Interviewer: The target is the YCII-related domain-containing protein. Here are the two starting sequences, each numbered straight along its chain.

Target: MSGGSDRTRLYVRFAESDPAAAAQRAAQIEAHKAHLRNGEAMAEGFKILVSGPMSAVADGPSAALIIAQARSIEDVIAFSDADPFVIHGVYNRIHILSWTPTLSTISGLEPG

Starting nanobody: DVQLQASGGGSVQAGGSLRLSCVASQNIFSFIGVGWYRQVPGSQRERVALINRDGIEYAGSVEGRFTISRDNAKNSIYLQMNNLKPEDSAVYYCRAQRNIAYWGQGTQVTVSS

The two are predicted to dock like this:
Amino acid sequence: MSGGSDRTRLYVRFAESDPAAAAQRAAQIEAHKAHLRNGEAMAEGFKILVSGPMSAVADGPSAALIIAQARSIEDVIAFSDADPFVIHGVYNRIHILSWTPTLSTISGLEPG
Amino acid sequence: DVQLQASGGGSVQAGGSLRLSCVASQNIFSFIGVGWYRQVPGSQRERVALINRDGIEYAGSVEGRFTISRDNAKNSIYLQMNNLKPEDSAVYYCRAQRNIAYWGQGTQVTVSS
């Protein structure tokens, strides 16, 4: 079973912004970008595949999406907990979910 | 589910002091950050103080007058507010961050001149 602990999966971190945290966001944006760029140092097998902001639609909050490759959800949680935006209260709600794509036309994000 | 119970608000004269308390229903070591925010009706909520892994931060308008602390044995977060000014009048909310930001119900602070 040693291969099971080395196997990576895809995870999503979806984070909803606090609309009143503009000052915190401005103060932390460069540290946040550095954290994303250095994600591979987080754990063996950990990699940020996709990251980007999401604009609000209608009355919903703005958000950000990260798609990560990791050996465990705990590694994604640890990455998120160390994110300057999380630490400094830019986000009100964070979902971390295991993800199995069933349809993809994006190279590198193959259906499971 | 996490519940936060804020208390300690009230009315004081300018120059006075108040101590706010916030009791969490779970171990506060499990939170990434804990803090106090305030809101005046019609305005956006503003962060007053925060404790996280990087240390303690204060809004510039309260630095030197307010002190945030926590007591892990009592699962409690405190805000000591000294030398209060009328512009400190607001509803104060405690916040605890995990994967979700949990908010207390708020406690009113009113400072008269």

Structures and binding effects alike are computed, the effects by scoring interfaces that a model generates, and nothing here is measured. The first design carries N99Y, in the binder's CDR3. What does that do?

Designer: It is expected to help, and plainly so, which makes it the new working design. Binder Asn99 pairs backbone to backbone with target Ile94. Tyr99 keeps that pairing and adds side-chain packing on Ile94. Nearby, binder Gln97 gains a hydrogen bond to the backbone of target Tyr91, and binder Arg98 gains a salt bridge with target Asp81. Two contacts go: Arg47's packing on Gln24 and Asp54's hydrogen bond to His88. A likely reason for the gain is that a large aromatic ring suits a greasy isoleucine better than a small polar side chain does.

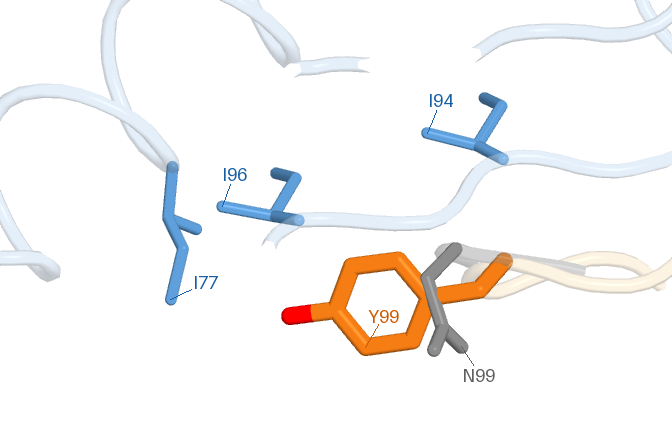
N99Y in close-up, with the old side chain gray, the new one orange and target residues Ile77, Ile94 and Ile96 blue. The close-ups each come from a single predicted structure, whose polar contacts are dashed; the text goes by what most predictions agree on, which may be fewer bonds.

Interviewer: Next comes N52D, in CDR2. The two side chains are almost the same size. Does the swap matter?

Designer: It is expected to hurt, and badly, so Asn52 stays. In the working design, Asn52 packs on target Ile87 and hydrogen-bonds to that residue's backbone. With Asp52, the model no longer settles on a trustworthy interface, so there are no new contacts to read. Since size barely changes, the added negative charge is the probable culprit.

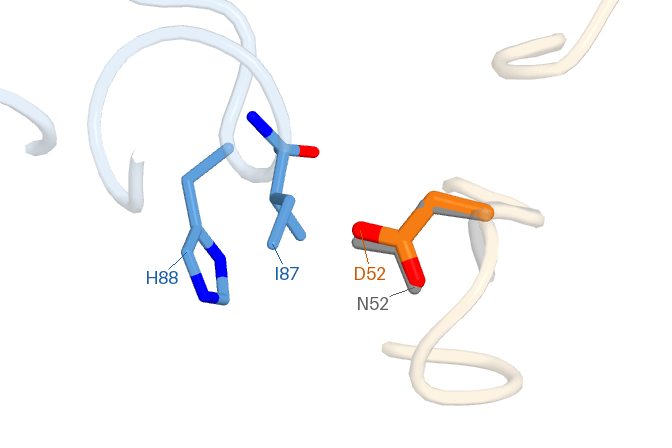
N52D laid onto the earlier design's pose, beside target residues Ile87 and His88.

Interviewer: Then A101Q, near the end of CDR3, where a tiny side chain becomes a long polar one.

Designer: This mutation is expected to hurt a great deal, and the working design keeps Ala101. That alanine packs on target Asn92 and pairs with it backbone to backbone. The model finds no reliable placement for the glutamine version. Bulk is a reasonable suspect, because a side chain as small as alanine's may be what lets the two backbones come together.

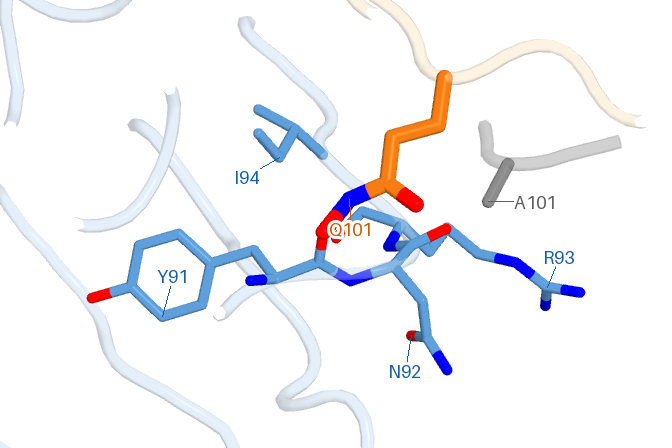
A101Q in close-up, with target residues Tyr91, Asn92, Arg93 and Ile94.

Interviewer: Back to position 99, with Y99R. The side chain stays long but trades its ring for a positive charge.

Designer: That is expected to hurt, though not drastically, so Tyr99 remains. Arg99 still packs on target Ile94 and keeps the backbone pairing there. The differences show up next door: Gln97 loses its bond to the Tyr91 backbone, and Arg98 loses its salt bridge with Asp81. Arg47's packing on Gln24 and Asp54's bond to His88 return, seemingly without making up the loss. A charged group is probably a poorer partner for isoleucine than an aromatic ring.

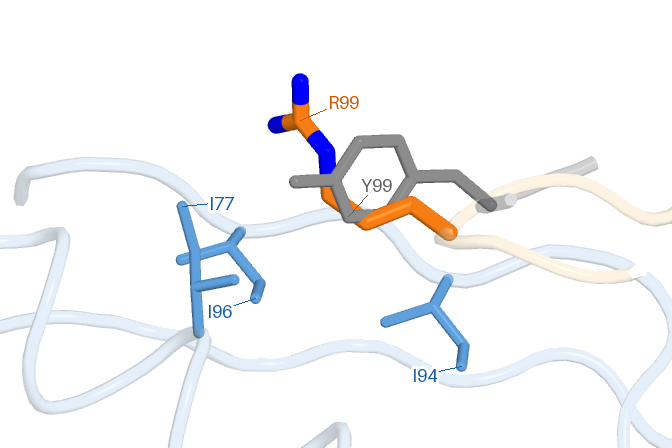
Y99R in close-up, with target residues Ile77, Ile94 and Ile96.

Interviewer: One step along the same loop is I100T, which replaces a greasy side chain with a smaller, polar one.

Designer: It is expected to help, by a plain margin, and Thr100 joins Tyr99 in the working design. The contacts don't obviously account for it. Ile100 packs on target Arg93, while Thr100 only brushes Asn92 and Arg93, and the salt bridge between binder Arg45 and target Asp18 disappears. The best inference is that a polar side chain is more at ease beside two polar target residues than isoleucine is.

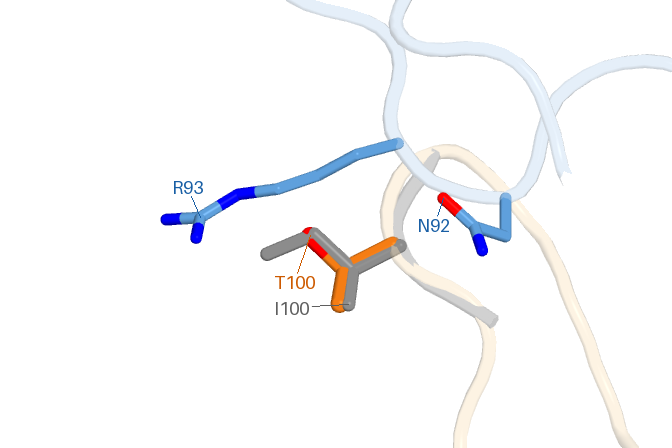
I100T in close-up, with target residues Asn92 and Arg93.

Interviewer: Now a pair, N52W + Y99Q, one mutation in CDR2 and one in CDR3.

Designer: Together they are expected to hurt, to a moderate degree, and neither is kept. Trp52 packs on target Ile87 and His88 but gives up asparagine's hydrogen bond to the Ile87 backbone. Gln99 keeps the backbone pairing with Ile94 and loses the packing. Around them, Ile32 and Leu50 gain packing on Ile87, and Arg47 gains a bond to His88, while Arg53 lets go of Ala82 and Ile87 and Gln97 loses the Tyr91 backbone. The blame can't be divided between the two, though losing the ring at 99 fits with tyrosine's advantage there.

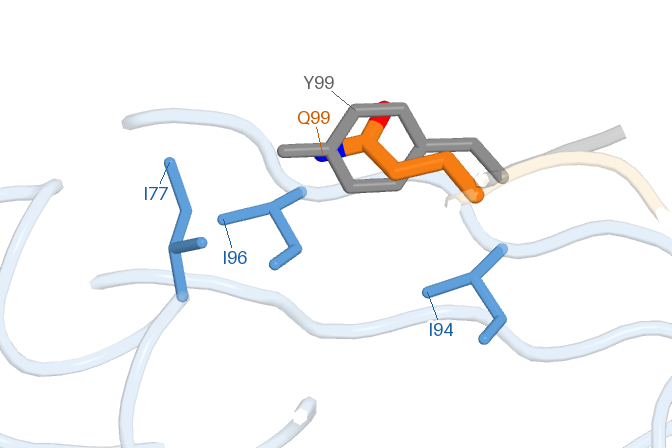
The Y99Q half of the pair in close-up, with target residues Ile77, Ile94 and Ile96.

Interviewer: Another pair, G33I + R53K. The first puts a greasy side chain into CDR1 where there was none, and the second swaps one positive residue for another in CDR2.

Designer: The pair is expected to help greatly, and both mutations enter the working design. Gly33 has no lasting contact with the target, whereas Ile33 packs on target Ile87. Lys53 keeps arginine's packing on Ala82 and Ile87 but drops its hydrogen bond to the Asp81 backbone. Binder Arg95 also picks up packing on Gly89 and a bond to that residue's backbone, while Ile32 loses Val86. The new greasy contact at 33 is an appealing explanation, but nothing here tests either mutation alone.

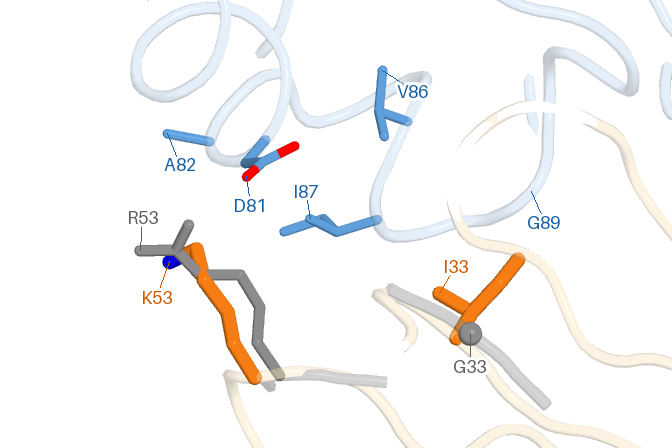
G33I and R53K in close-up, with target residues Asp81, Ala82, Val86, Ile87 and Gly89.

Interviewer: What about Q97N in CDR3? It keeps the same chemical group on a shorter side chain.

Designer: It is expected to hurt severely, so Gln97 stays. Gln97's side chain hydrogen-bonds to the backbone of target Tyr91, and Asn97 makes no lasting contact at all. Ile32 regains some packing on Val86, which evidently doesn't compensate. As the chemical group is unchanged, the lost length is the likely problem.

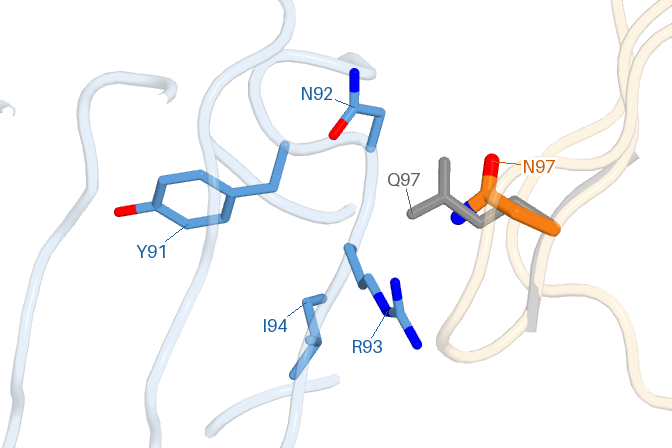
Q97N in close-up, with target residues Tyr91, Asn92, Arg93 and Ile94.

Interviewer: The next design changes two neighbors in CDR1, I32P + I33V.

Designer: Expect this one to hurt, and by a lot; the working design keeps both isoleucines. Oddly, the direct contacts survive: Pro32 still packs on target Asp81, and Val33 still packs on Ile87. Asp54 even gains packing on Ile87. What vanishes is Arg95's hold on Gly89, both the packing and the backbone bond. Proline stiffens a chain, so it may disturb the loop's shape, but the two mutations aren't separated.

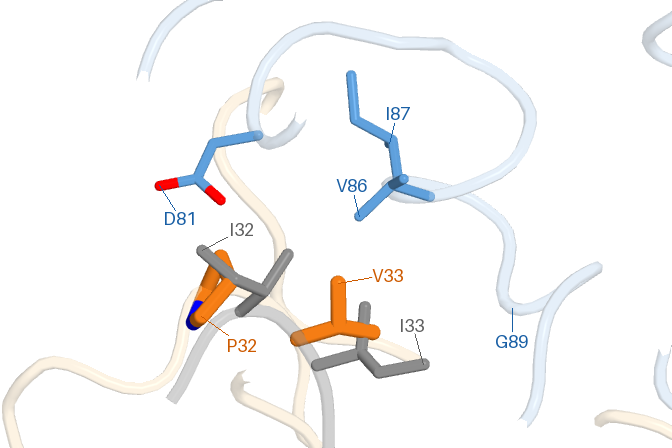
I32P and I33V in close-up, with target residues Asp81, Val86, Ile87 and Gly89.

Interviewer: Position 100 comes up again with T100Q, which is polar like threonine but longer.

Designer: It is expected to make next to no difference, and Thr100 stays. Gln100 reaches target Arg93 with a hydrogen bond, where threonine only grazes Arg93 and Asn92. One more bond with no visible gain suggests that this spot, probably, accepts polar side chains without rewarding extra reach.

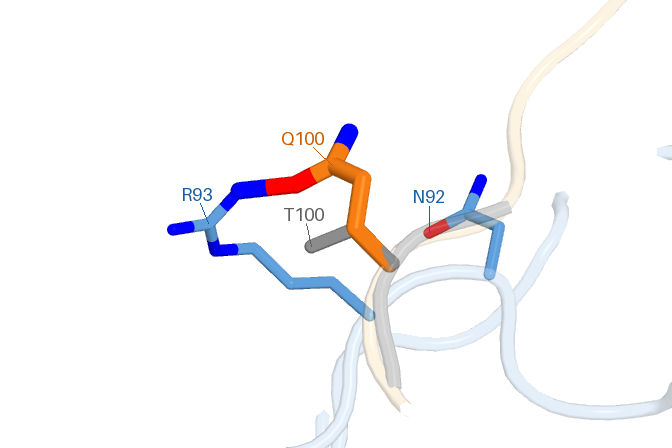
T100Q in close-up, with target residues Asn92 and Arg93.

Interviewer: Then N52V + R98Y, which takes a polar side chain from CDR2 and a charged one from CDR3.

Designer: The two together are expected to hurt very much, and neither is carried forward. Asn52 holds target Ile87 through packing and a bond to its backbone, and Arg98 forms a salt bridge with Asp81. With both replaced, the model offers no interface worth trusting. Valine can't make asparagine's hydrogen bond and tyrosine can't supply arginine's positive charge, so either loss could be responsible.

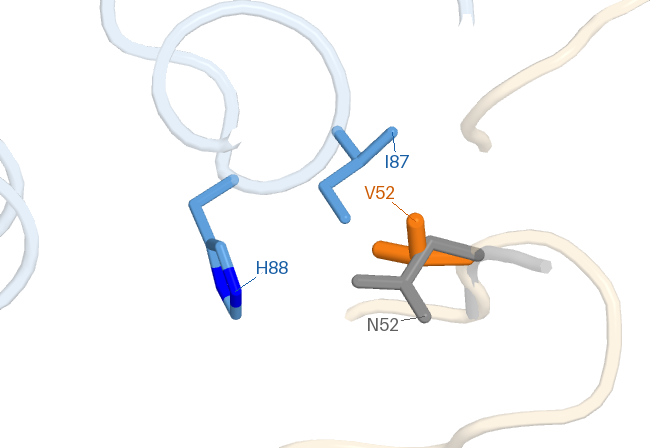
The N52V half of the pair laid onto the earlier design's pose, beside target residues Ile87 and His88.

Interviewer: R98E looks at position 98 by itself and reverses the charge.

Designer: That is expected to hurt heavily, so Arg98 remains. The arginine's partner is target Asp81, which is negative. Glu98 would set one negative charge near another, and repulsion is the natural inference. The model again gives no dependable placement.

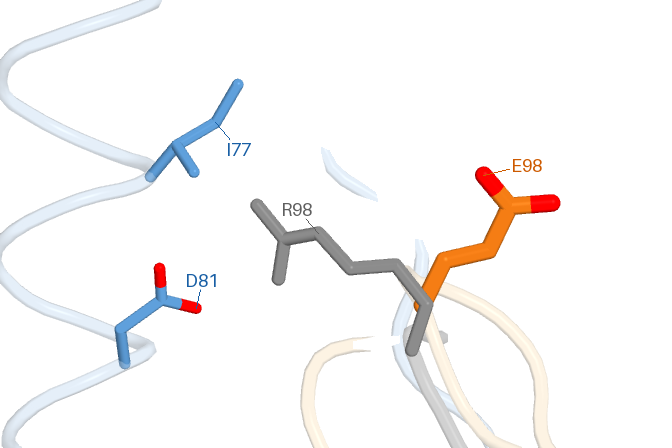
R98E in close-up, with target residues Ile77 and Asp81.

Interviewer: Another CDR3 pair is Y99F + A101L. The ring stays at 99, without its hydroxyl, and 101 gets bulkier.

Designer: Both stay out, since the pair is expected to hurt by a wide margin. Phe99 looks good on paper: it keeps the backbone pairing with Ile94 and packs on target Ile77, Ile94 and Ile96. Leu101 still packs on Asn92 but loses the backbone pairing there. Elsewhere, Gln44 loses Ala20, Leu50 loses His88, and Arg95 loses its bond to the Gly89 backbone. The bulk at 101 is the likelier suspect, given how A101Q fares alone, but Y99F isn't cleared.

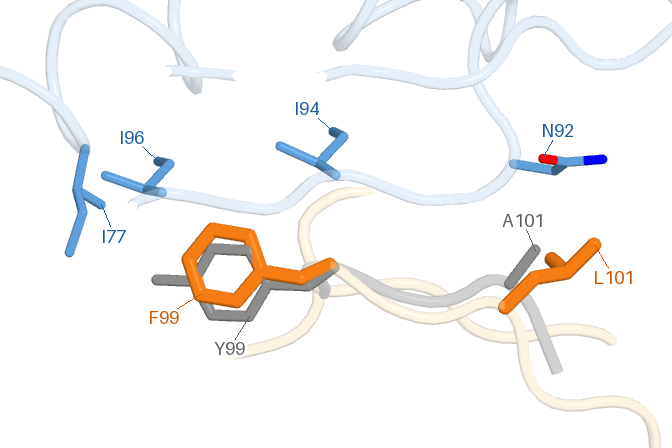
Y99F and A101L in close-up, with target residues Ile77, Asn92, Ile94 and Ile96.

Interviewer: R95Y comes next, at the start of CDR3, an aromatic ring in place of a long charged side chain.

Designer: It is expected to hurt, again by a large amount, and Arg95 is kept. Arg95's side chain bonds to the backbones of target Gly89 and Tyr91 and packs on Gly89. No trustworthy interface emerges with Tyr95. Tyrosine has far less hydrogen-bonding capacity than arginine, which may be why it can't stand in.

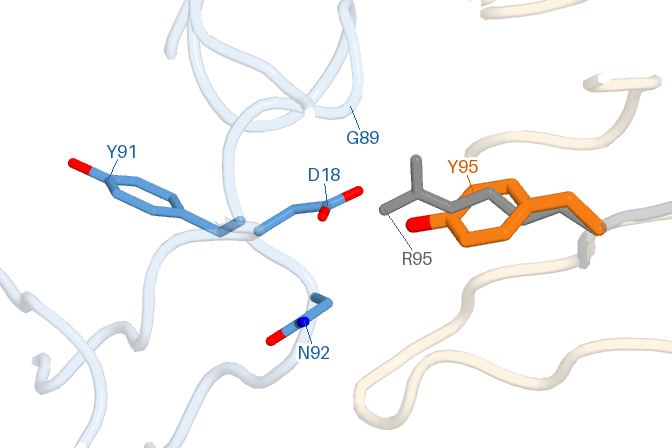
R95Y laid onto the earlier design's pose, beside target residues Asp18, Gly89, Tyr91 and Asn92.

Interviewer: Q97S returns to position 97 with a side chain that is smaller still.

Designer: Here too the mutation is expected to hurt strongly, and Gln97 holds its place. Ser97 is polar, yet it has no lasting contact with the target, and the bond to the Tyr91 backbone is gone. As with asparagine, the side chain is probably too short.

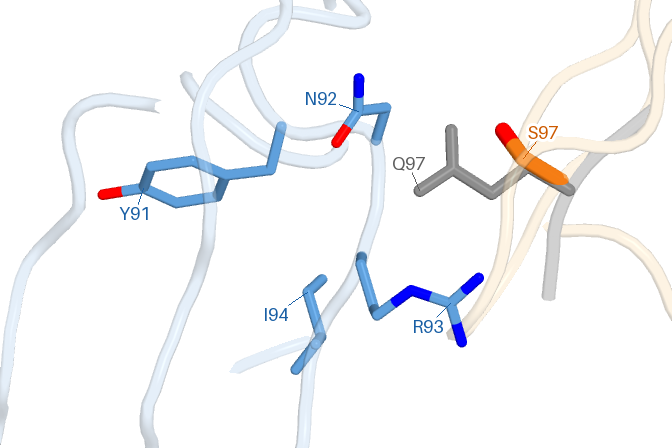
Q97S in close-up, with target residues Tyr91, Asn92, Arg93 and Ile94.

Interviewer: And R98K? This time the positive charge is preserved.

Designer: Even so, it is expected to hurt, less than the charge reversal does, and Arg98 stays. Lys98 only skims target Asp81 and Ile94, with no steady salt bridge. Gln97 gains packing on Asn92, apparently too little to offset that. Positive charge seems necessary here but not sufficient, and arginine's larger, multi-pronged head group may hold the aspartate better.

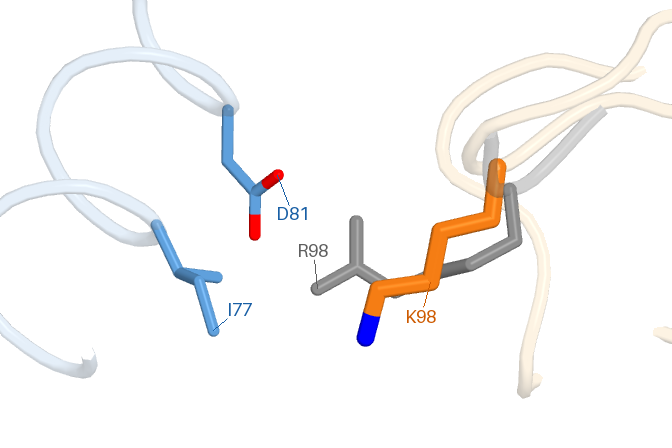
R98K in close-up, with target residues Ile77 and Asp81.

Interviewer: I32Y + R95F places one aromatic ring in CDR1 and another in CDR3.

Designer: The combination is expected to hurt profoundly, and the working design is unchanged. Ile32's packing on Asp81 and Arg95's contacts with Gly89 and Tyr91 can't be traced in the new model, which has no reliable interface. Phenylalanine's side chain can't hydrogen-bond as arginine's does, a plausible part of the trouble, but Tyr32's share is unknown.

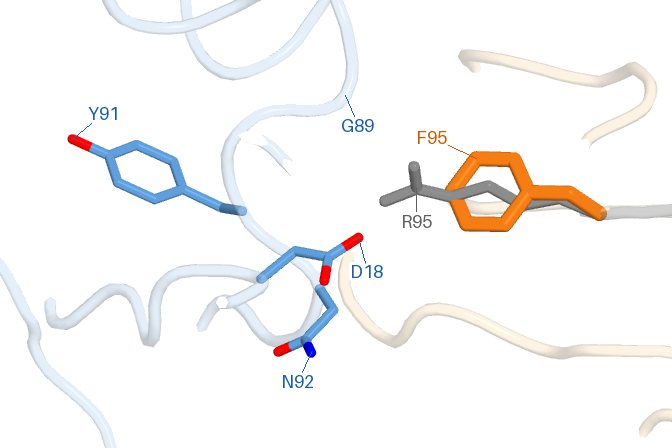
The R95F half of the pair laid onto the earlier design's pose, beside target residues Asp18, Gly89, Tyr91 and Asn92.

Interviewer: Then I32L, a swap between two greasy side chains of equal size.

Designer: It is expected to be neutral, so Ile32 simply stays. Leu32 packs on target Asp81 just as isoleucine does, and such similar side chains are probably interchangeable here.

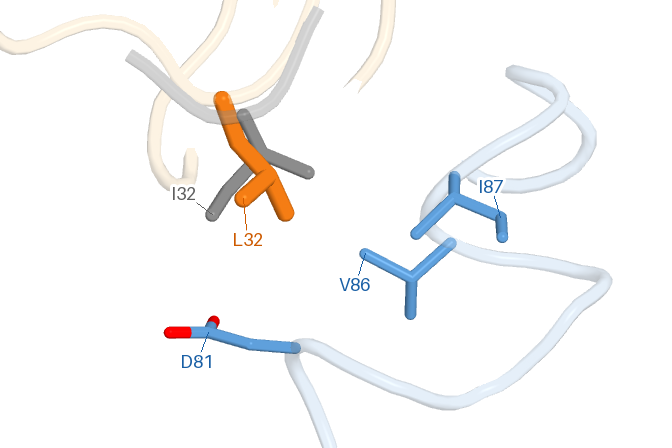
I32L in close-up, with target residues Asp81, Val86 and Ile87.

Interviewer: That is the last design. Which one stands as the best?

Designer: The one carrying N99Y + I100T + G33I + R53K, which is predicted to bind far better than the starting nanobody.

Final design: DVQLQASGGGSVQAGGSLRLSCVASQNIFSFIIVGWYRQVPGSQRERVALINKDGIEYAGSVEGRFTISRDNAKNSIYLQMNNLKPEDSAVYYCRAQRYTAYWGQGTQVTVSS

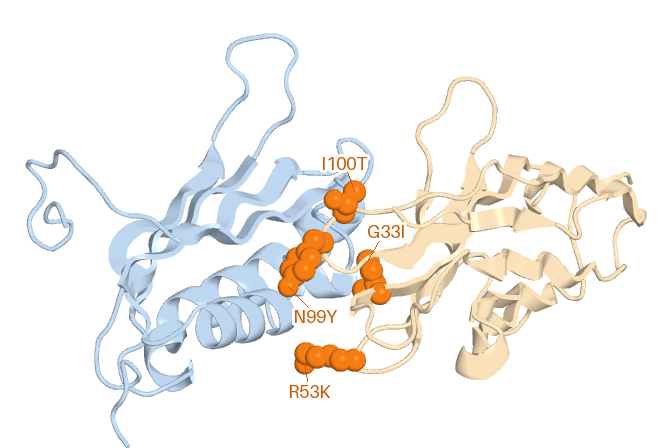
The whole final complex, with the target pale blue, the binder pale orange and the side chains that differ from the start shown as orange spheres.

Interviewer: So what does this target want from a binder?

Designer: The predictions favor a CDR3 that runs along target residues 89 to 94 with polar reach and little bulk at its end. Arg95 and Gln97 hold target backbone there, and both need their length and hydrogen bonds: shorter side chains fail at 97, and tyrosine fails at 95. Arg98 answers Asp81, where a negative charge is to be avoided and even lysine falls short. At 99, tyrosine beats asparagine and arginine beside Ile94, while phenylalanine is tested only alongside another mutation. Position 100 prefers polar threonine to isoleucine and tolerates glutamine. Position 101 should stay small, since glutamine fails alone and leucine fails in a pair.

Around Ile87, Asn52 is best left alone: aspartate fails by itself, and valine and tryptophan fail in company. Ile33 and Lys53 arrive together with a large predicted gain, so their credit stays shared. Position 32 takes isoleucine or leucine equally well, while proline and tyrosine there appear only in pairs that do badly. Whether any of these designs really binds is still an open question.